# Fitting a minibinder to a prevent-host-death protein

How does a small helical protein hold a surface that is part helix and part loop? The site on the prevent-host-death protein of Rothia nasimurium mixes leucines and tryptophans, which favor burial, with serines, acidic side chains and loop backbone, which need polar partners when water is displaced. A binder has to cover the first kind of group without stranding the second.

Every structure and outcome here is computed, and none of these binders has been made or tested.

The target sequence is MTRRDGENLVLMTEHEADERRNMFAIAAQIIAATTLEGGSLDERMATVFPWMLALDTGNRELYARELIDTARAAFATNQPKTLLVGVRSWFESATALAAGLDKVEPEWLAGPVAP

The starting binder, a minibinder of 76 residues, is SKKEIIRKIKSFDERQAQNIKNFLKVRKIIIKKINKAKSPIQRNLFENILKRLTKKFLKRMARAEKKHIKELKALQ

The predicted pose of the binder on its target:
């Protein structure tokens, strides 16, 4: 296919285009969080990614740091899909903790069942 | 009486079987999260949750067995 302006054509599905937009939006949010002044890293990241507030303070810092490291690695290696997979995995973990997985109590039958 | 003791043993066994089943359902959910974890930090998080849950459940089982034996002795 001949290109008039010298640029290559990129063919992708709507699904792939949506995934790239989401990845860039997430990356922009991570960059914004790392450039904020004031507060600890977990506080800055939670401002940009509010779902991190579902984590306790210790886990929030661990996830914030790992999320940033994943973004830096993805940009350094030009692997944007790695960032999307990593962010989704962390979001799913936070969602499970928000649902109470860290505090779940199996039902316990303490006494005799009435006839 | 002997009949009452047998009934209490059967009731306890049925109750504890259900308690084990309830625990295993929750354990399965946590193991799925461990298997899907993409990083060692995520895996350790869920593994620690599983360790705490298992330890708490085993303590409850031990307390329930001790109470059950005491109740049976009182019925002699």
């Amino acid at each position: 296919m001949t290109r008039r302006d010298g640029e290559n054509l990129v063919l992708m599905t709507e699904h792939e285009a949506d995934e790239r937009r989401n990845m860039f939006a997430i990356a922009a949010q991570i960059i914004a969080a790392t450039t904020l002044e004031g507060g600890s890293l977990d506080e800055r990241m939670a401002t940009v990614f509010p779902w991190m507030l579902a984590l306790d303070t210790g886990n929030r810092e661990l996830y914030a740091r790992e999320l940033i490291d994943t973004a830096r690695a993805a940009f350094a290696t030009n692997q944007p899909k790695t960032l999307l997979v990593g962010v989704r995995s962390w979001f799913e973990s936070a969602t499970a903790l928000a649902a109470g997985l860290d505090k779940v109590e199996p039902e316990w039958l303490a006494g005799p069942v009435a006839p | 009486s002997k009949k009452e003791i047998i009934r209490k043993i059967k009731s306890f066994d049925e109750r504890q079987a259900q308690n084990i089943k309830n625990f295993l359902k929750v354990r399965k959910i946590i193991i799925k999260k461990i298997n899907k974890a993409k990083s060692p930090i995520q895996r350790n998080l869920f593994e620690n949750i599983l360790k705490r849950l298992t330890k708490k459940f085993l303590k409850r089982m031990a307390r329930a067995e001790k109470k059950h034996i005491k109740e049976l002795k009182a019925l002699q």

Each mutant is made from the current lead and compared with it, beginning with this starting binder.

1. The binder's Asn19, in helix 1, lies against the target's Trp108 and Leu109 and hydrogen-bonds to the Leu109 backbone. How would you describe the impact on binding of lysine in place of Asn19? Negative, by prediction, so the current lead stays. The mutant has no reliable placement on the target. A long, flexible lysine probably cannot reproduce the short amide's backbone bond.

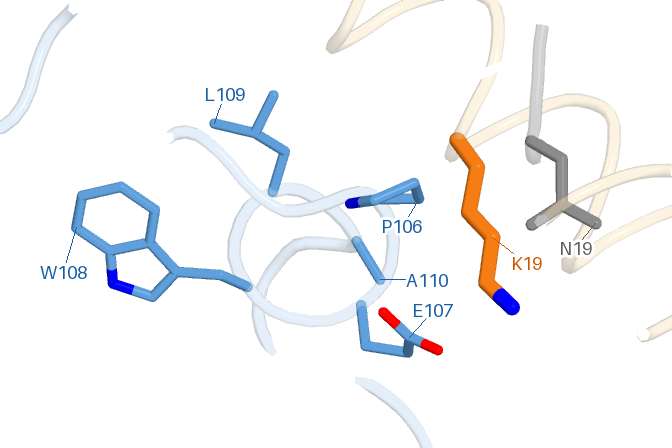
Lysine (orange) in place of the binder's Asn19 (gray), with target residues Pro106 to Ala110 (blue). Here and below, any dashes link polar atoms that lie close in one sampled model; the text goes by what most predictions agree on, which may be fewer bonds.

2. In helix 2, the binder's Leu45 touches the target's Leu97, while its Phe46 covers the target's Ser93 and Leu101. Is there any binding benefit from phenylalanine in place of Leu45 and asparagine in place of Phe46? None; the pair is a predicted liability and is dropped. The new contacts are uncertain. Crowding at position 45 or lost nonpolar surface at 46 could be responsible.

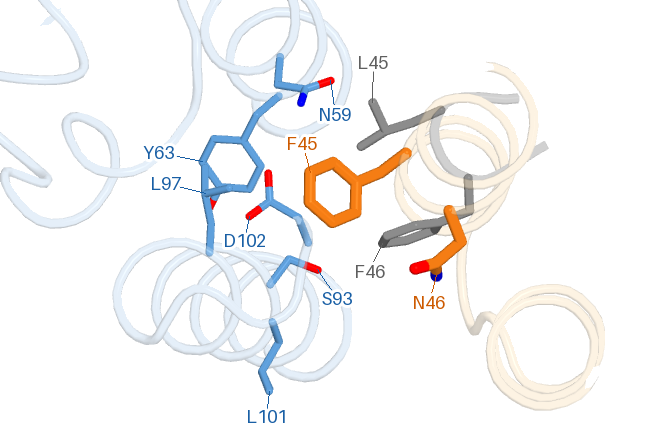
Phenylalanine in place of Leu45 and asparagine in place of Phe46, near the target's Ser93, Leu97 and Leu101.

3. Recall that the binder's Asn19 bonds to the target's loop and its Leu45 meets the target's Leu97. With tryptophan in place of Asn19 and arginine in place of Leu45, is the mutant going to bind worse? Yes, it is predicted to, and neither mutation is kept. No dependable arrangement emerges. A bulky ring replacing an amide and a charge beside a leucine are both plausible causes.

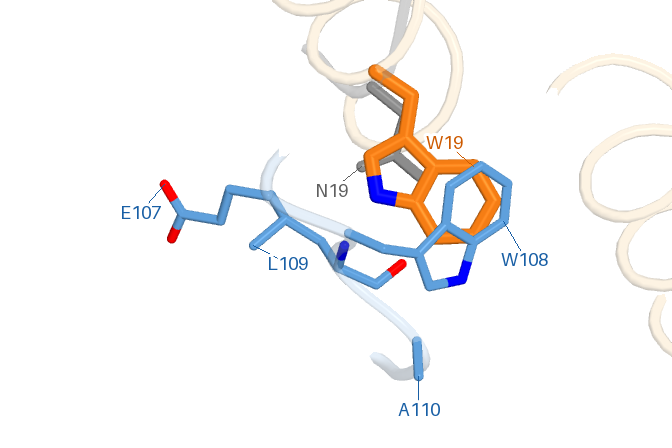
Tryptophan in place of Asn19, laid onto the earlier design's pose beside target residues Glu107 to Ala110.

4. Early in helix 2, the binder's Ile41 rests on the target's Leu62 and Glu66, while its Gln42 bonds to the target's Ser89 and leans on Trp90. What impact would you expect from lysine in place of Ile41 and valine in place of Gln42? Negative for predicted binding, so both are discarded. The geometry is unresolved. Valine cannot make glutamine's side-chain hydrogen bond, and lysine may pack less well than isoleucine, but their effects cannot be separated.

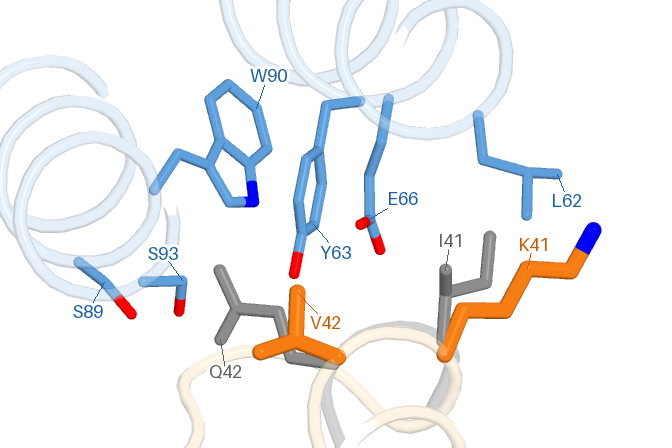
Lysine in place of Ile41 and valine in place of Gln42, laid onto the earlier design's pose near the target's Leu62, Glu66, Ser89 and Trp90.

5. The binder's Asn22 touches the target's Glu107 and bonds to its backbone, and the binder's Arg60 lies against the target's Trp108. Does binding benefit from arginine in place of Asn22 and lysine in place of Arg60? No, the pair is computed to do harm and is left behind. We cannot say where the new side chains settle. A positive charge near glutamate sounds attractive, but it may not repay the loss of a backbone bond, and the lysine could also contribute.

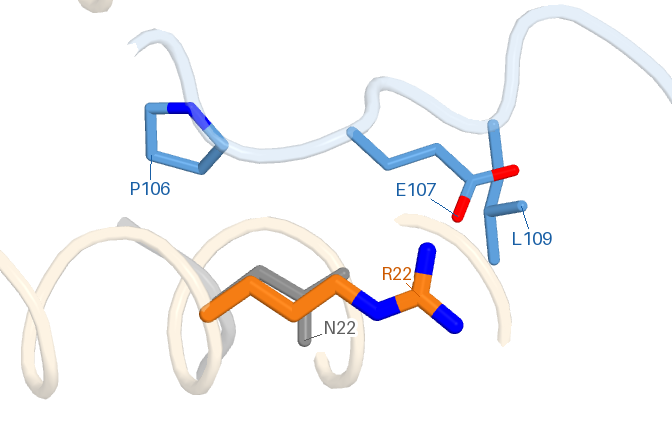
Arginine in place of Asn22, with the target's Pro106, Glu107 and Leu109.

6. Lys38, in the loop between the binder's helices, touches the target's Val85 and Ser89. Is a mutant with methionine in place of Lys38 going to bind worse? No, better, says the prediction, and it becomes the current lead. Methionine keeps the same neighbors, and the binder's Gln42 gains hydrogen bonds to the target's Ser89 backbone and Ser93. An uncharged chain of similar reach probably suits the valine better and may let this region settle closer.

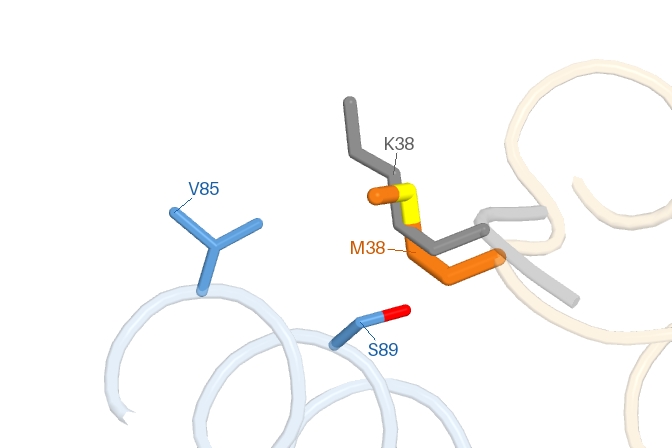
Methionine in place of Lys38, with the target's Val85 and Ser89.

7. The binder's Leu24, in helix 1, makes no lasting contact with the target. How would you describe the impact of glutamate in place of Leu24? Negligible for modelled binding, so the current lead keeps its leucine. Glutamate does not engage the target either, which probably explains why so different a side chain matters so little.

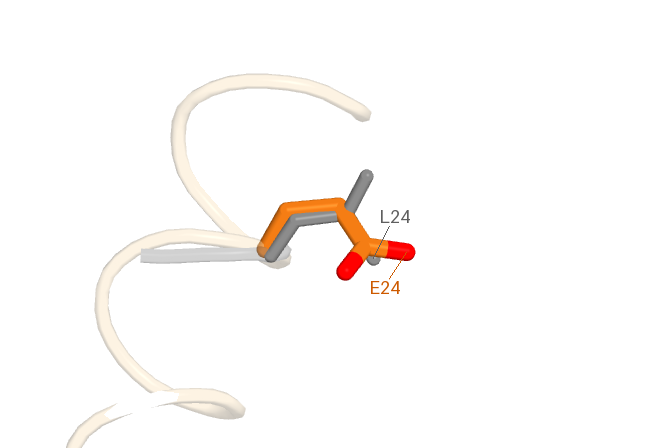
Glutamate in place of Leu24, with no target residue close enough to draw.

8. The binder's Lys33, in helix 1, only grazes the target's Ala96 and Leu101, and its Leu45 touches the target's Leu97. Any binding benefit from phenylalanine in place of Lys33 and isoleucine in place of Leu45? Yes, a predicted benefit, and both enter the current lead. Phe33 sits against the target's Ala96 and Leu101, while Ile45 reaches the target's Asn59 and Trp90 as well as Leu97. The binder's Lys36 also gains a salt bridge to the target's Glu92, and its Arg52 a hydrogen bond to the target's Asp102 backbone. Fuller nonpolar packing is a likely reason, though neither mutation can take the credit alone.

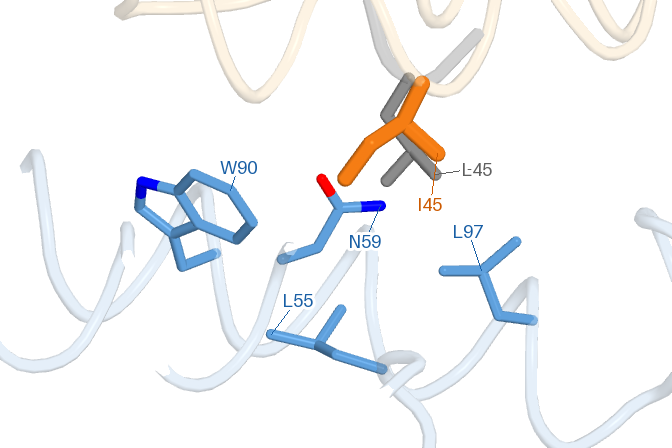
Isoleucine in place of Leu45, with the target's Leu55, Asn59, Trp90 and Leu97.

9. The binder's Phe33 now covers the target's Ala96 and Leu101, and its Phe57, in helix 2, meets the target's Trp108. Will alanine in place of Phe33 and leucine in place of Phe57 make binding worse? Yes, far worse in the prediction, and both rings stay. Ala33 merely brushes the target's Leu101. Leu57 still meets Trp108, but the binder's Met61 and Ala64 lose that tryptophan, although its Phe23 picks up the target's Pro106. The smaller side chains seem to leave both patches underfilled.

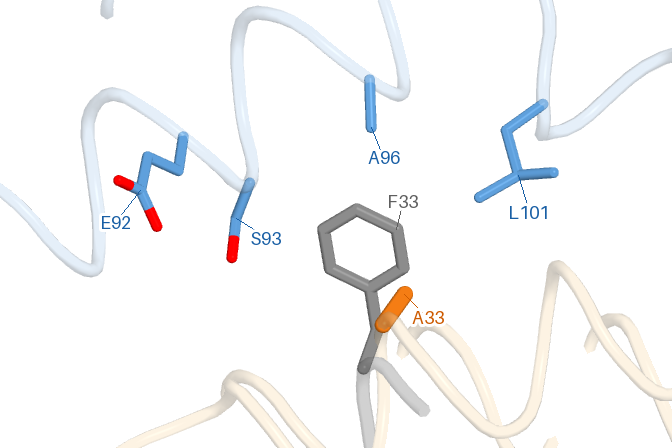
Alanine in place of Phe33, with the target's Glu92, Ser93, Ala96 and Leu101.

10. Suppose only the ring over the target's Ala96 and Leu101 changes. What is the impact on binding of isoleucine in place of the binder's Phe33? Strongly negative, as computed, so phenylalanine remains. Isoleucine only skims the target's Ser93, Ala96 and Leu101. The binder's Lys36, Ile45 and Arg52 lose their respective contacts with the target's Glu92, Leu97 and Asp102. Being nonpolar is apparently not enough: the ring's reach and flat face may also steady the surrounding interface.

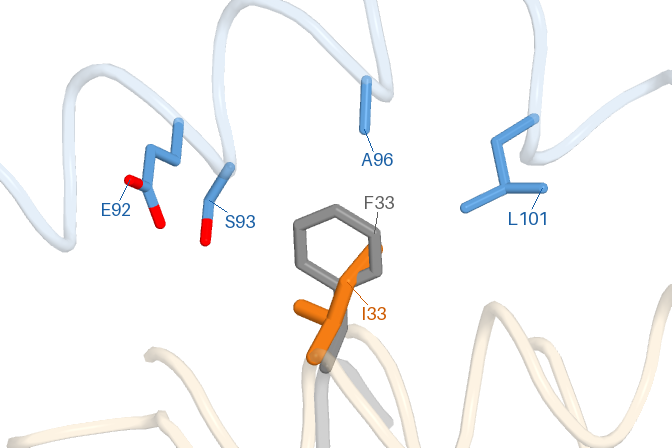
Isoleucine in place of Phe33, with the target's Glu92, Ser93, Ala96 and Leu101.

11. The binder's Val26, in helix 1, sits on the target's Val104 and Pro106, and its Phe46 on the target's Ser93, Leu97 and Leu101. Is anything gained by leucine in place of Val26 and tyrosine in place of Phe46? No, predicted binding suffers, and the pair is dropped. Leu26 adds the target's Glu105, and the binder's Phe23 reaches Pro106. Tyr46 hydrogen-bonds to the target's Ser93 but leaves Leu97, and the binder's Ile30 loses the target's Leu101. The new contacts may not make up for poorer coverage of those leucines.

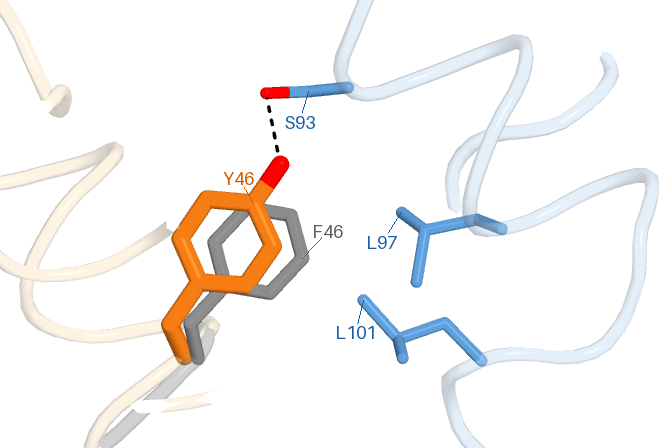
Tyrosine in place of Phe46, with the target's Ser93, Leu97 and Leu101.

12. The binder's Asn19 still holds the target's Trp108 and Leu109, and its Ile45 meets the target's Asn59, Trp90 and Leu97. Is the mutant with tyrosine in place of Asn19 and valine in place of Ile45 going to bind worse? Yes, it is expected to bind much worse, and it is set aside. Its position on the target is unsettled. Every replacement of Asn19 so far accompanies a loss, suggesting that its backbone bond matters, though the shorter valine may cost packing too.

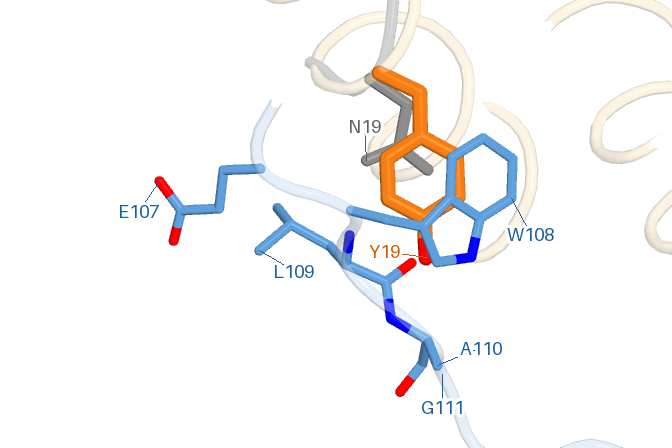
Tyrosine in place of Asn19, laid onto the earlier design's pose beside target residues Glu107 to Gly111.

13. The binder's Gln42 bonds to the target's Ser89, including its backbone, and to Ser93, while resting on Trp90. How would you describe the impact of serine in place of Gln42? Negative for computed binding, so glutamine stays. Serine gives up those contacts and bonds to the target's Tyr63. It is polar, but presumably too short to span the target's serines.

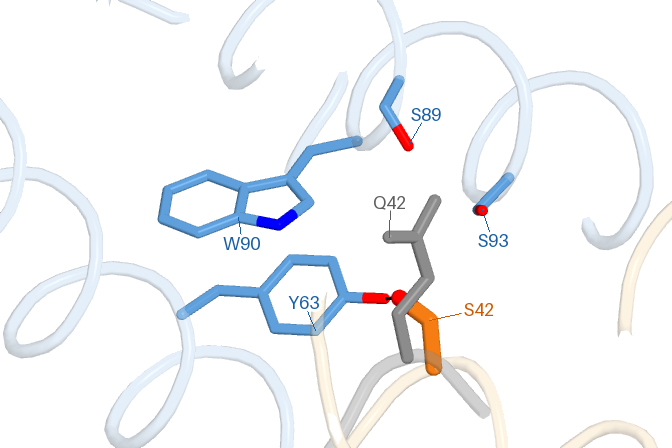
Serine in place of Gln42, with the target's Tyr63, Ser89, Trp90 and Ser93.

14. Consider the same binder glutamine, with its bonds to the target's Ser89 and Ser93. Is there a binding benefit from methionine in place of Gln42? None; it is a predicted liability and is not kept. Methionine lies against the target's Trp90 and Ser93 without the hydrogen bonds, and the binder's Phe23 gains the target's Pro106. Together with the serine mutant, this suggests that the position needs both length and a polar tip.

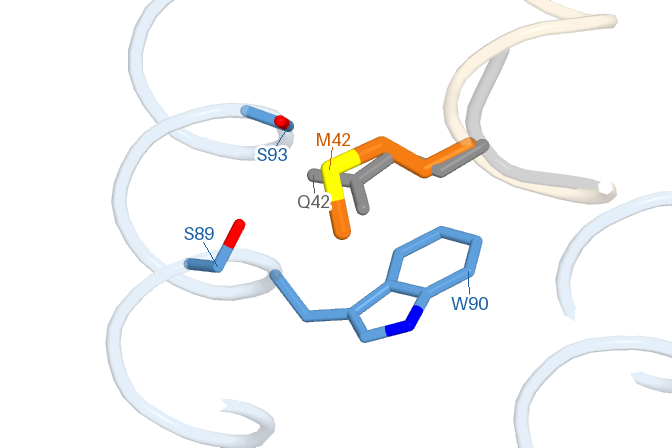
Methionine in place of Gln42, with the target's Ser89, Trp90 and Ser93.

15. In the current lead, Ile41 touches the target's Leu62 and Trp90. Will leucine in place of Ile41 weaken binding? No, it is predicted to strengthen it, and this mutant becomes the current lead. Leucine keeps both neighbors and adds the target's Tyr63, although the binder's Ile45 loses the target's Leu97. Moving the branch farther from the backbone probably fits the same nonpolar bulk better against the aromatic rings.

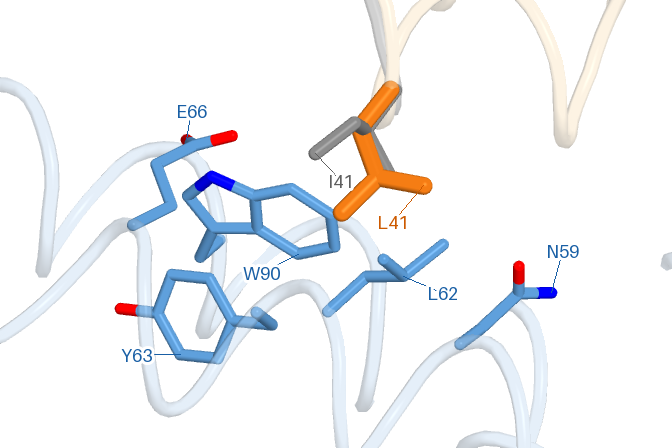
Leucine in place of Ile41, near the target's Leu62, Tyr63 and Trp90.

16. The binder's Ile45 now rests on the target's Asn59 and Trp90. What impact would glutamine in place of Ile45 have on binding? A large negative one, by prediction, so isoleucine is retained. Glutamine trades that packing for a hydrogen bond to the target's Tyr63, and the binder's Leu41 loses the target's Trp90 while gaining Glu66. The bond seems poor compensation for uncovering the tryptophan.

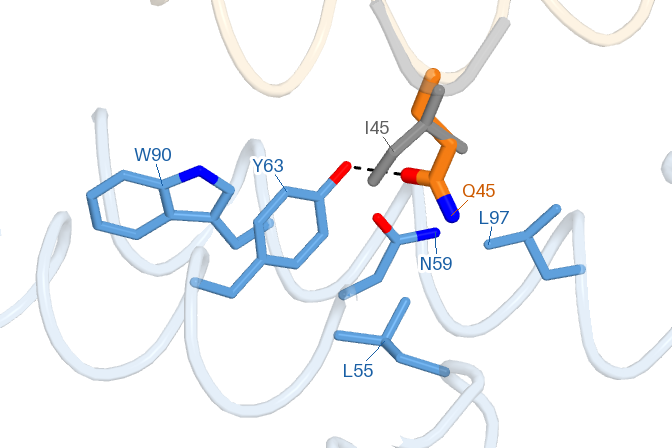
Glutamine in place of Ile45, near the target's Asn59, Tyr63 and Trp90.

17. In helix 1, the binder's Phe23 hardly reaches the target's Pro106, while its Val26 sits on the target's Val104 and Pro106. Any benefit from alanine in place of Phe23 and phenylalanine in place of Val26? None; modelled binding is weaker, and the current lead stands. Ala23 still only grazes the proline, and Phe26 adds the target's Leu101. The binder's Ile45 regains the target's Leu97, and its Arg60 forms a salt bridge with the target's Glu105. These gains do not explain the result.

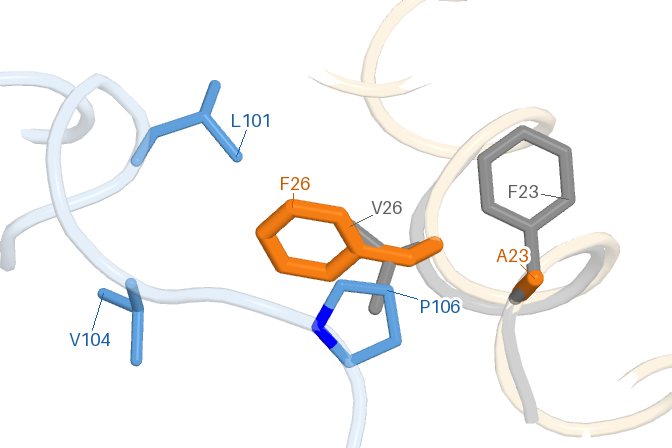
Alanine in place of Phe23 and phenylalanine in place of Val26, with the target's Leu101, Val104 and Pro106.

18. The binder's Asn22 lies against the target's Glu107 and bonds to its backbone. Is the mutant with threonine in place of Asn22 going to bind worse? Yes, far worse according to the prediction, so asparagine stays. Threonine finds no lasting contact. The target's Leu109 also loses its packing against the binder's Arg15 and Gln18, and its backbone bond to the binder's Asn19. Asn22 probably holds the target's loop in position for these neighbors, a job for which threonine seems too short.

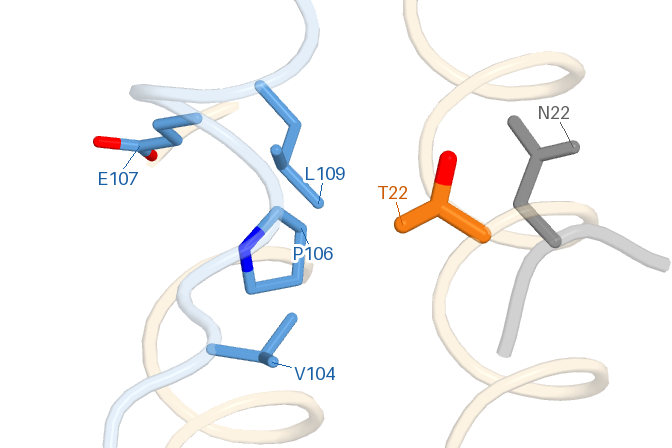
Threonine in place of Asn22, with the target's Val104, Pro106, Glu107 and Leu109.

The best design overall is mutant 15, predicted to bind far better than the starting binder. It carries phenylalanine in place of Lys33, methionine in place of Lys38, leucine in place of Ile41 and isoleucine in place of Leu45.

Its sequence is SKKEIIRKIKSFDERQAQNIKNFLKVRKIIIKFINKAMSPLQRNIFENILKRLTKKFLKRMARAEKKHIKELKALQ

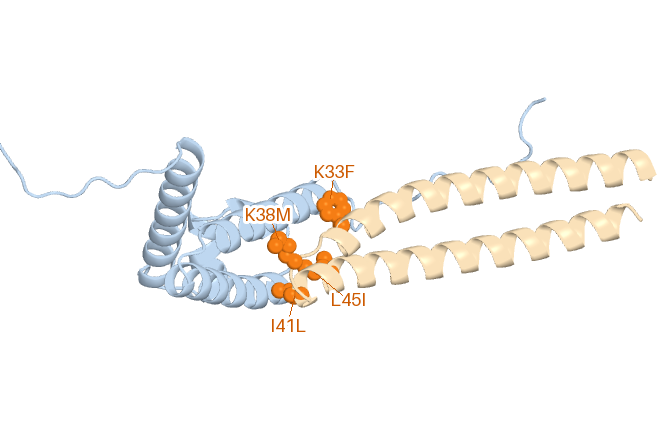
The whole final complex, with the target in pale blue, the binder in pale orange and the side chains that differ from the start as orange spheres.

So what does this target want from a binder? Around its helices, the predictions favor well-fitted nonpolar side chains. The binder's Phe33 and Phe46 cover the region of the target's Leu101, its Met38 meets the target's Val85, and its Leu41 and Ile45 share the target's Trp90. Among these, binder position 42 does best with glutamine, whose amide reaches the target's Ser89 and Ser93.

Along the target's loop, the predictions favor asparagines at binder positions 19 and 22, bonded to the backbone of the target's Leu109 and Glu107. The best design also keeps Val26 against the target's Pro106, gathers Phe57, Arg60, Met61 and Ala64 around the target's Trp108, and pairs Lys36 and Lys56 with the target's Glu92 and Glu105, though no mutant tests these individually.

The predictions argue against replacing the amides at binder positions 19, 22 and 42, shrinking the ring at 33, or putting a polar side chain at 45. They also give little reason to accept a new hydrogen bond when it comes at the cost of nonpolar packing.